# Side-chain substitutions in a minibinder against a DapH/DapD/GlmU-related protein

A helical phenylalanine, touched by two binder methionines, marked the site where an 88-residue minibinder met its target, a bacterial DapH/DapD/GlmU-related protein. All structures and outcomes described here were computed, and none was checked by experiment.

Target sequence: NFIKIGKRSNIQDLSTVHVWHREFDKKGKLRDAGFPTIIGDDVTIGHNCVIHACVIKNRVLIGMNAVIMDNALIEEDSIVGAGSVVTKGKKFPPRSLILGNPAKFVRELNDEEVSFLKQSALNYVDFKNEFLKDL

Starting binder: SKELLKQVKKAYFDDKDYARAVQLLIELAKNADPEMMVTIDMFIAMIMQAIEKSNDKKAKKIVWKYLKELGKAAKEQSAKIVEEAENN

Modelled complex:
């Protein structure tokens, strides 16, 4: 299995990205196909996250200390809050605020929050993030 | 919390004092509603991006220390938010 990371995505310090490896029995027969890790464009994975065999679509922010488990799907324009644990197989629609352990859908993101996600991977964000300044 | 947020903005945008910004974010996290939790996550992402570019190892160590504390506070508050939603 493989790890794919899209354009302008970044993984902050102490985060780990793993796949679920294929397993074979002693006769060479496939017992577990595993699962890749696919990270889209403009994704930020915060400090000290565990990203394990899941799909994270474009413009997602994974808050620090979050855990994303096997076969989870985080659709576009979503935020997984700091410290949240997305359990195996959970799937969240686009524009989700996802918090807790186990993580739950809390509310839809508003337009300004989505705009931040679209801009967050750009080199100029730390100088010109007007959304954060205007809060 | 509005006054604390003003102080976070000053620390991050004006002073570029990222350790101070994280300390203030710890206090914000303790009673954050869902909207403030989003704001906290956004500032953390920006602070980490900024500090990764820094050559100041001492400042990086301090920021990492406070981020560990912030992670604990955020985890606790996220649990409270979800628990309150389930009880209502």
């Amino acid at each position: 299995n493989f790890i794919k990371i899209g354009k302008r995505s970044n993984i902050q310090d102490l985060s780990t990205v793993h796949v679920w490896h294929r397993e074979f029995d002693k006769k060479g027969k496939l017992r577990d196909a595993g699962f890749p890790t696919i990270i889209g464009d403009d994704v930020t994975i915060g400090h000290n996250c565990v990203i394990h065999a899941c799909v994270i679509k474009n413009r997602v922010l994974i808050g620090m200390n979050a855990v994303i488990m096997d076969n989870a799907l985080i659709e576009e324009d979503s935020i997984v809050g700091a410290g949240s644990v997305v359990t195996k197989g959970k799937k969240f629609p686009p524009r989700s605020l996802i918090l807790g352990n186990p993580a739950k859908f809390v509310r839809e993101l508003n337009d300004e929050e989505v705009s931040f996600l679209k801009q967050s991977a750009l080199n100029y964000v730390d100088f010109k993030n007007e959304f954060l300044k205007d809060l | 919390s509005k006054e604390l947020l003003k102080q976070v903005k000053k620390a991050y945008f004006d002073d570029k004092d990222y350790a101070r910004a994280v300390q203030l974010l710890i206090e914000l996290a303790k009673n954050a509603d869902p909207e403030m939790m989003v704001t906290i996550d956004m500032f953390i992402a920006m602070i980490m991006q900024a500090i990764e570019k820094s050559n100041d190892k001492k400042a990086k160590k301090i920021v990492w220390k406070y981020l560990k504390e912030l992670g604990k506070a955020a985890k606790e508050q996220s649990a409270k938010i979800v628990e309150e939603a389930e009880n209502n």

Binder helix 3 ran from the target's strands, past that phenylalanine, F116, to the polar loop residues Q12, D13 and H47. Helix 1 met the target's C-terminus, and helix 4 lay along target M64, G83 and L99. Each round applied substitutions to the best binder so far, the baseline, and was compared with it.

## Round 1: M42→A/E52→R

Should M42→A/E52→R be adopted, the target was predicted to be held far more weakly. In helix 3, M42 had reached target E113, F116, F131 and L132, whereas alanine kept only F116. R52 removed a like-charge pairing with target D13 but hardly reached it. Lost hydrophobic packing probably outweighed any electrostatic relief.

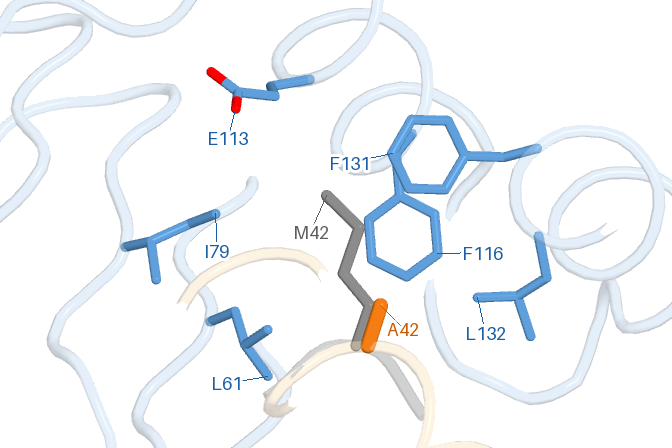
M42→A beside target E113, F116, F131 and L132, with the old side chain gray, the new one orange and target residues blue. Only one of the repeated predictions is pictured each time, with dashes for its possible hydrogen bonds; the text counts only contacts that most of the models share.

## Round 2: Y12→M/E35→D

The predicted binding outlook for Y12→M/E35→D was positive, and the pair entered the baseline. E35, early in helix 3, had only grazed target R107, while the shorter aspartate formed a salt bridge with it. Position 12, in helix 1, made no stable contact either way. The bridge was the likelier cause, although it was not tested alone.

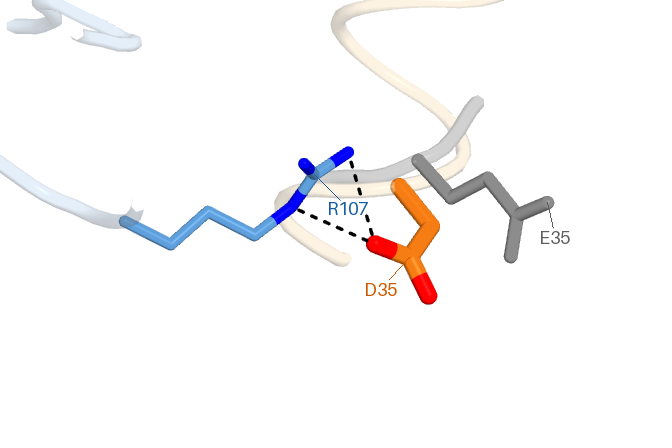
E35→D beside target R107.

## Round 3: M42→W/S78→Q

Modelling indicated that M42→W/S78→Q greatly weakened the interface, and no reliable binding pose emerged. M42 had rested against target F116, and S78 in helix 4 had skimmed target A82, S84, L99 and G100. Both replacements were larger, so crowding was plausible, but there were no new contacts to interpret.

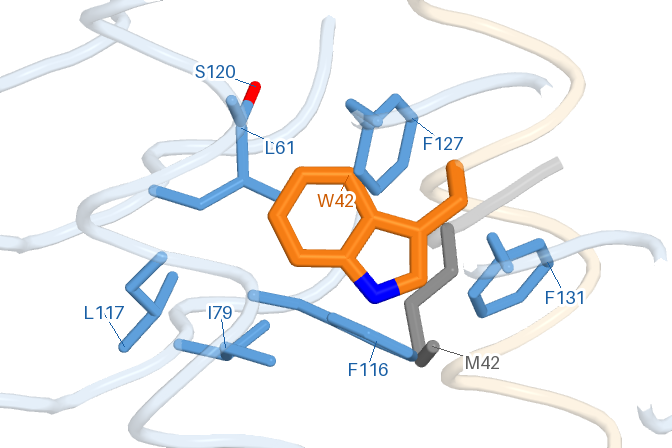
M42→W among target L61, I79, F116, F127 and F131.

## Round 4: V38→A/L70→Y

Should V38→A/L70→Y be adopted, a weaker hold on the target was expected. V38 in helix 3 had spanned target L97 and E113, and alanine retained only L97. In helix 4, Y70 kept leucine's contact with target M64 and added A82. Trimming the branched valine may have cost more than the ring supplied.

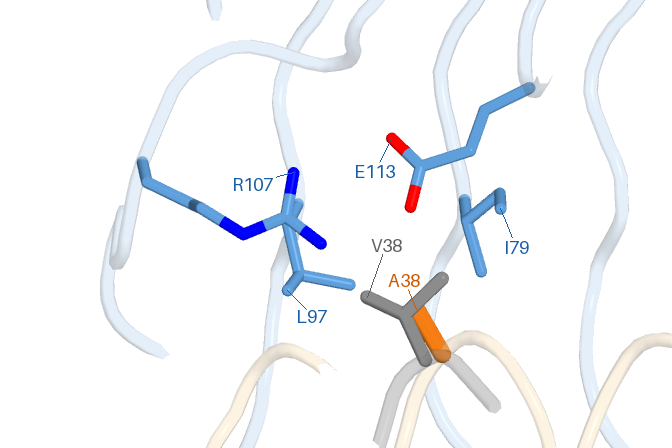
V38→A near target I79, L97, R107 and E113.

## Round 5: A45→M/A79→L

For A45→M/A79→L, the computed binding outlook was negative. Both alanines had made only glancing contact. M45 in helix 3 now met target T44 and L61, and L79 in helix 4 met target G100 and N101, but binder M46 lost target F116. The added bulk may have kept the helices from seating closely.

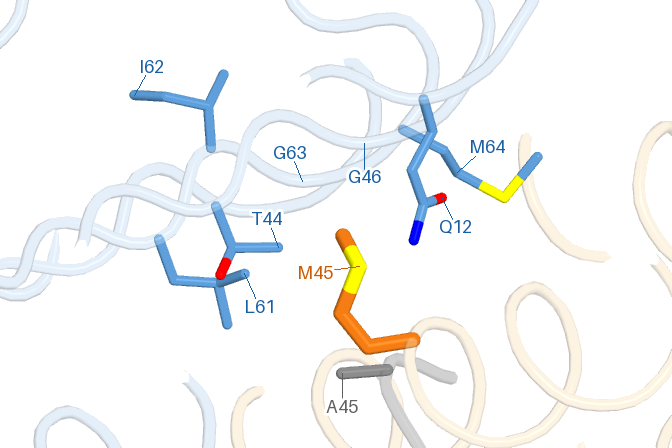
A45→M near target Q12, T44, L61 and M64.

## Round 6: P34→S/D41→L

The model suggested that P34→S/D41→L strengthened the interface, and both substitutions were carried forward. At the start of helix 3, P34 had touched target V106, whereas serine hydrogen-bonded to target R107. D41 had contacted target G81 and hydrogen-bonded to the A82 backbone. Leucine gave up that bond but covered both residues, plausibly avoiding the cost of burying a charge. The two contributions could not be separated.

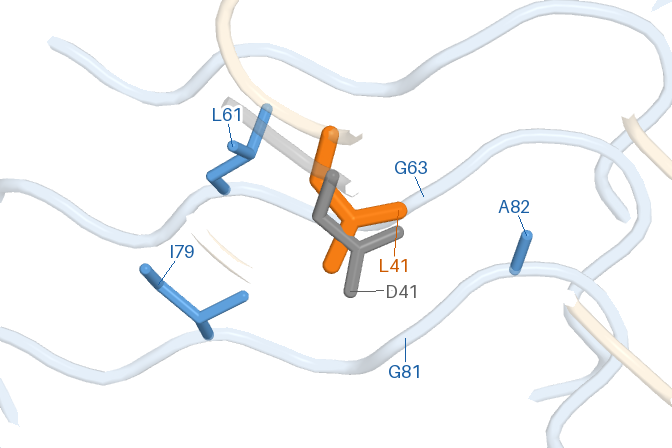
D41→L beside target L61, I79, G81 and A82.

## Round 7: L41→P/E52→M

Should L41→P/E52→M be adopted, the target was predicted to be gripped much more loosely. Proline left target G81 and A82 for L61 and, lacking an amide hydrogen, probably strained helix 3. M52 still touched target D13, shedding glutamate's charge repulsion but also its hydrogen bond to the D13 backbone.

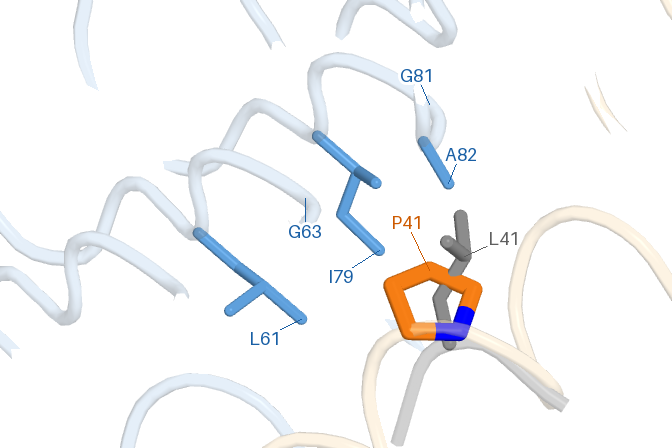
L41→P beside target L61, I79, G81 and A82.

## Round 8: A50→V/N87→H

The modelled binding outlook for A50→V/N87→H was neutral, and the baseline stood. Neither position 50 in helix 3 nor position 87 in helix 4 engaged the target consistently, before or after, which fitted the lack of effect.

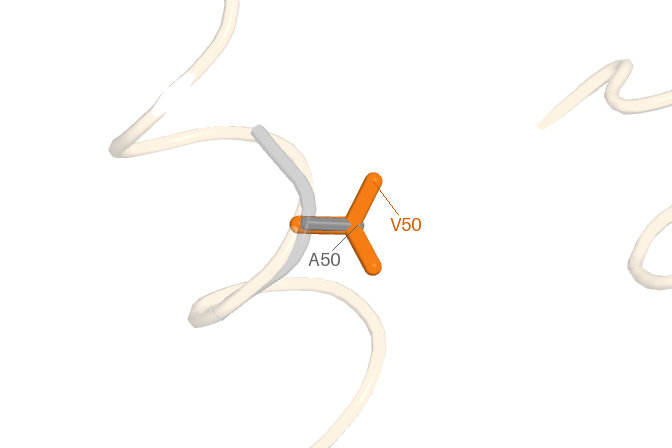
A50→V, with no target residue near enough to be drawn.

## Round 9: K9→R/E52→D

According to the model, K9→R/E52→D left the interface about as strong, and the pair was not retained. R9 in helix 1 stayed against target L132 but lost lysine's hydrogen bond to its backbone. D52 lost the backbone bond to target D13 while remaining near its negative charge. Neither bond appeared essential.

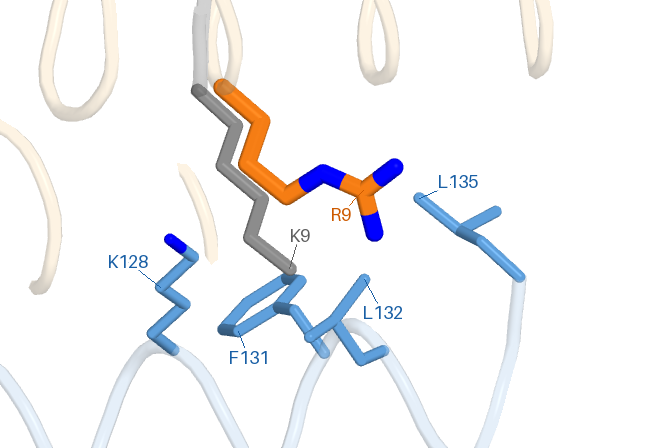
K9→R near target K128, F131, L132 and L135.

## Round 10: K9→F/F43→L

Should K9→F/F43→L be adopted, the target was expected to be held about equally tightly, so the baseline remained. F9 traded the backbone bond to target L132 for nonpolar contact with F131 and L132. In helix 3, F43 had lain against target F127 and L132, while leucine only brushed F131. The gain and loss of aromatic packing may have cancelled.

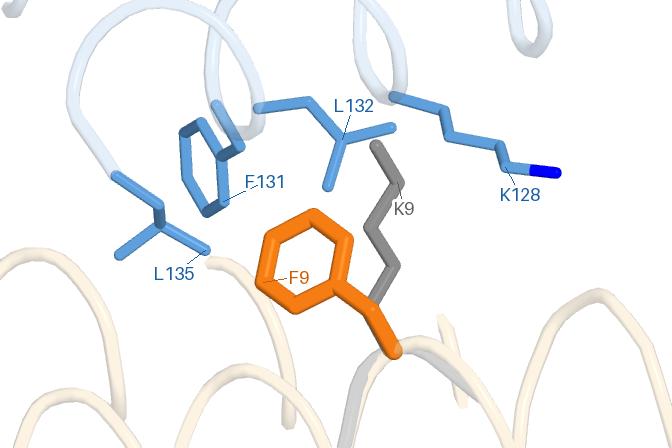
K9→F near target K128, F131, L132 and L135.

## Round 11: M12→F/M48→E

M12→F/M48→E had a positive predicted binding outlook and became the baseline. M48 in helix 3 had leaned on target Q12 and H47. Glutamate instead lay against target G46 and H47, hydrogen-bonding to both the backbone and side chain of the histidine. F12 lost methionine's contacts with target Y124, while binder K9 shifted toward target K133 and L135. Matching a polar loop with a hydrogen-bond acceptor was the most plausible benefit, though it was not isolated.

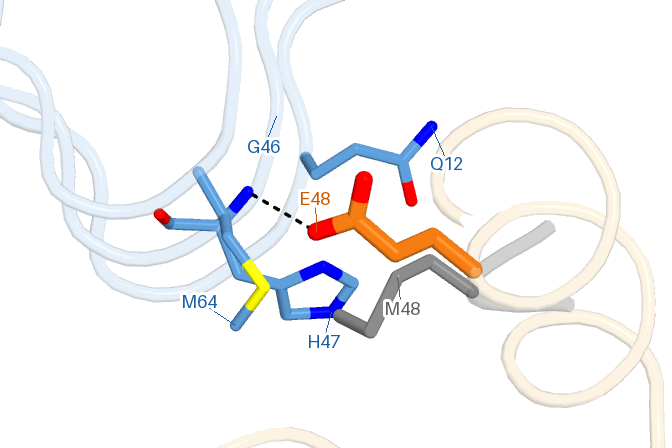
M48→E beside target Q12, G46, H47 and M64.

## Round 12: S34→L/M46→W

Modelling suggested that S34→L/M46→W severely weakened the interface. L34 touched target V106 and R107 but could not supply serine's hydrogen bond. In mid-helix 3, W46 kept target F116 and Y124 and exchanged L132 for F127. Binder M37 and I81 both lost target L99, hinting that the bulkier side chains displaced the binder.

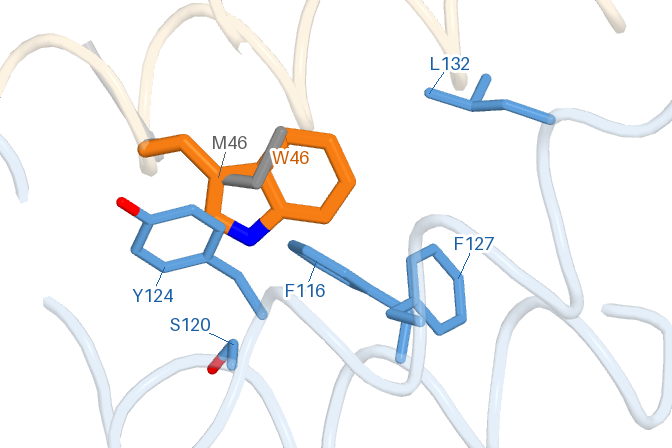
M46→W among target F116, Y124, F127 and L132.

## Round 13: A21→S/K68→N

Should A21→S/K68→N be adopted, the predicted hold on the target would be much the same, and the pair was set aside. Position 21 in helix 2 had no lasting target contact in either form. In helix 4, K68 had none either, and asparagine merely grazed target M64.

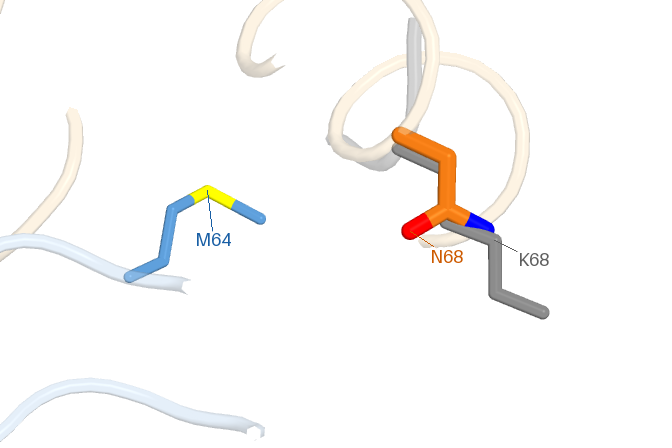
K68→N near target M64.

## Round 14: G71→S/K75→A

The computed binding outlook for G71→S/K75→A was neutral, leaving the baseline unchanged. In helix 4, G71 had scarcely reached target M64 and N65, whereas serine touched M64 and hydrogen-bonded to N65. A75 largely relinquished lysine's contact with target G83. These changes were either minor or offsetting.

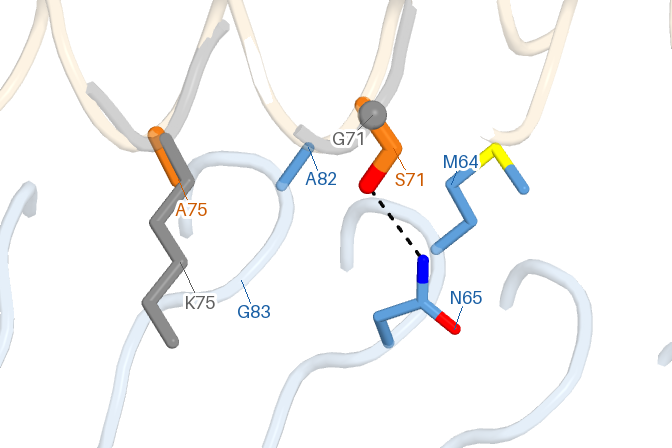
G71→S/K75→A near target M64, N65, A82 and G83.

## Round 15: E52→D/L67→M

The model indicated that E52→D/L67→M left the interface intact but no stronger, and neither was kept. Aspartate preserved the like-charge pairing with target D13. M67 in helix 4 firmed up leucine's marginal contact with target M64, while binder A45 lost target L61.

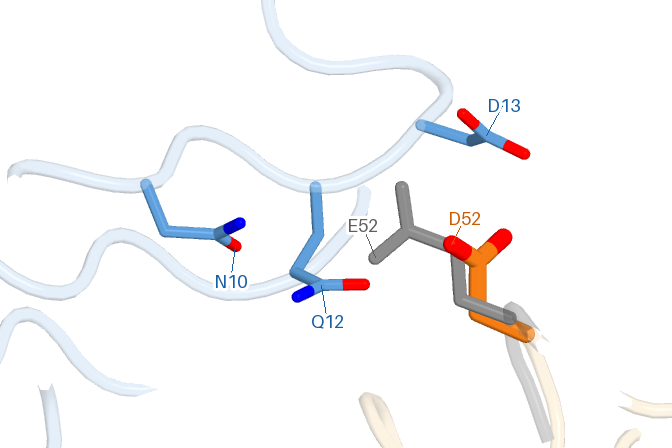
E52→D near target N10, Q12 and D13.

## Round 16: L41→M/M46→E

Should L41→M/M46→E be adopted, the target was predicted to be held more weakly. M41 covered target G81 and A82, as leucine had. E46 kept target F116 and L132, lost Y124 and formed a salt bridge with K128. The bridge probably did not repay placing a carboxylate among nonpolar side chains.

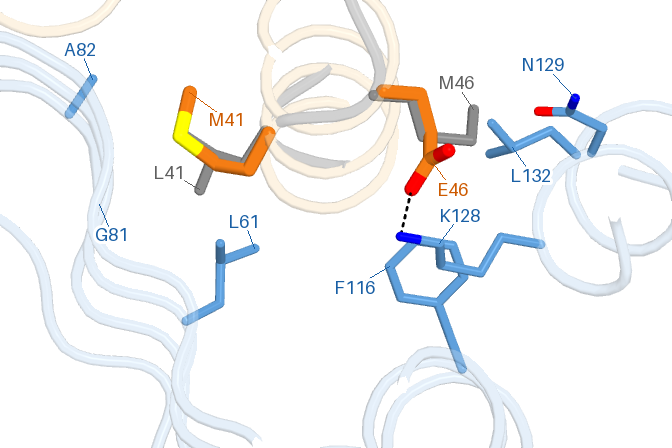
M46→E/L41→M near target G81, A82, F116, K128 and L132.

## Round 17: M42→D/Q49→I

For M42→D/Q49→I, the predicted binding outlook was strongly negative. D42 kept only target F116, losing E113, F131 and L132, and brought charge into a largely hydrophobic patch. In helix 3, I49 touched target Y124 but lacked glutamine's hydrogen bond to its backbone. Binder K9 also lost its backbone bonds to target K133 and L135. Either substitution could have contributed.

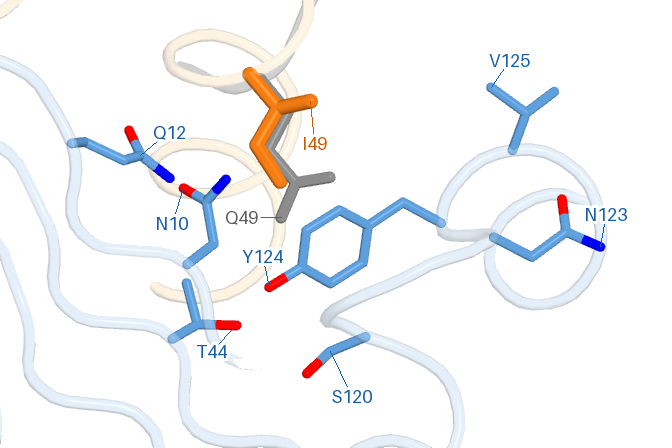
Q49→I near target Q12, N123, Y124 and V125.

## Round 18: D35→E/L41→W

By the model's account, D35→E/L41→W weakened the interface greatly. Restoring glutamate removed the salt bridge to target R107, consistent with round 2. W41 kept target G81 and A82 and reached L99, but binder M37, A45 and V82 lost target L99, L61 and K104, respectively. The indole may have been too large for this space.

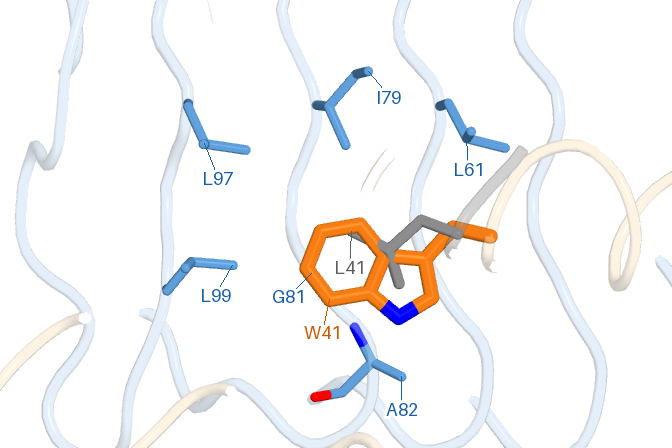
L41→W among target L61, G81, A82, L97 and L99.

## Round 19: V38→T/K75→A

Should V38→T/K75→A be adopted, an about equally tight hold was predicted, and the baseline was retained. Threonine, similar to valine in shape, kept target L97 and E113, added I79 and hydrogen-bonded to E113. A75 again loosened the contact with target G83. Together with round 4, this suggested that shape mattered more than polarity at position 38.

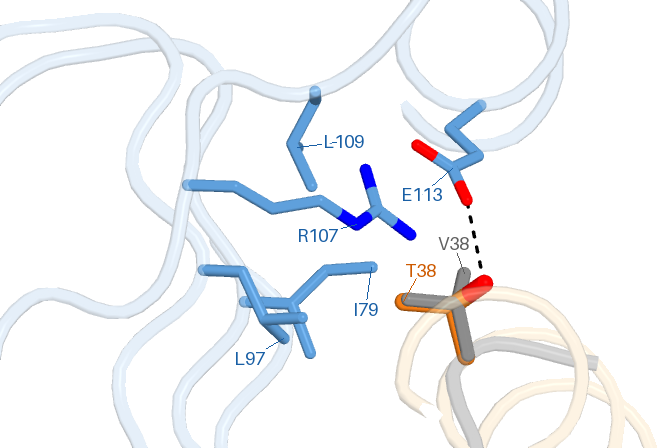
V38→T near target I79, L97, R107 and E113.

## Final design

The best design overall came from round 11 and differed from the start by Y12→F/P34→S/E35→D/D41→L/M48→E. Its interface was modelled with confidence, and it was predicted to bind far better than the starting binder.

Final binder: SKELLKQVKKAFFDDKDYARAVQLLIELAKNADSDMMVTILMFIAMIEQAIEKSNDKKAKKIVWKYLKELGKAAKEQSAKIVEEAENN

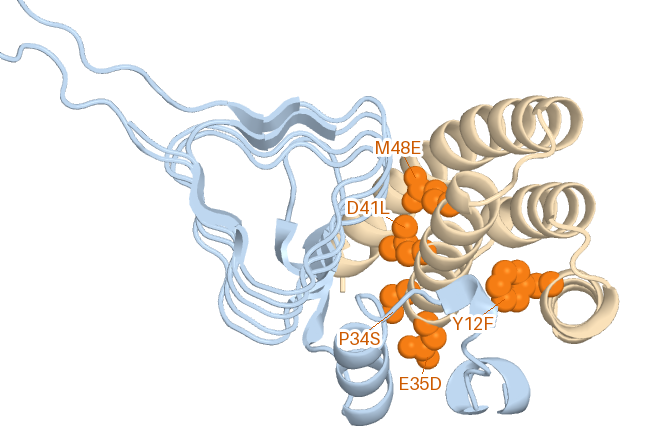
The final complex, with the target pale blue, the binder pale orange and side chains that differ from the start as orange spheres.

## What the target favored

The predictions favored an interface carried by binder helix 3, although paired substitutions left each assignment an inference. Its centre called for flexible, nonpolar methionines at 42 and 46 around target F116 and L132, leucine at 41 over target G81 and A82, a branched valine or threonine at 38, and a small residue at 45. On either side, they favored polar partners: S34 and D35 for target R107, E48 for target H47, and possibly Q49 for the target Y124 backbone.

Predicted binding fell in designs with tryptophan at 41, 42 or 46, an acid at 42 or 46, alanine at 38 or 42, or proline at 41. Extra contacts alone did not ensure a gain. Binder positions 9, 43, 67, 71 and 75 tolerated the substitutions tried, as did the outlying 21, 50, 68 and 87. The like-charge pairing of binder E52 with target D13 remained unresolved, since both designs that removed it also altered a central residue.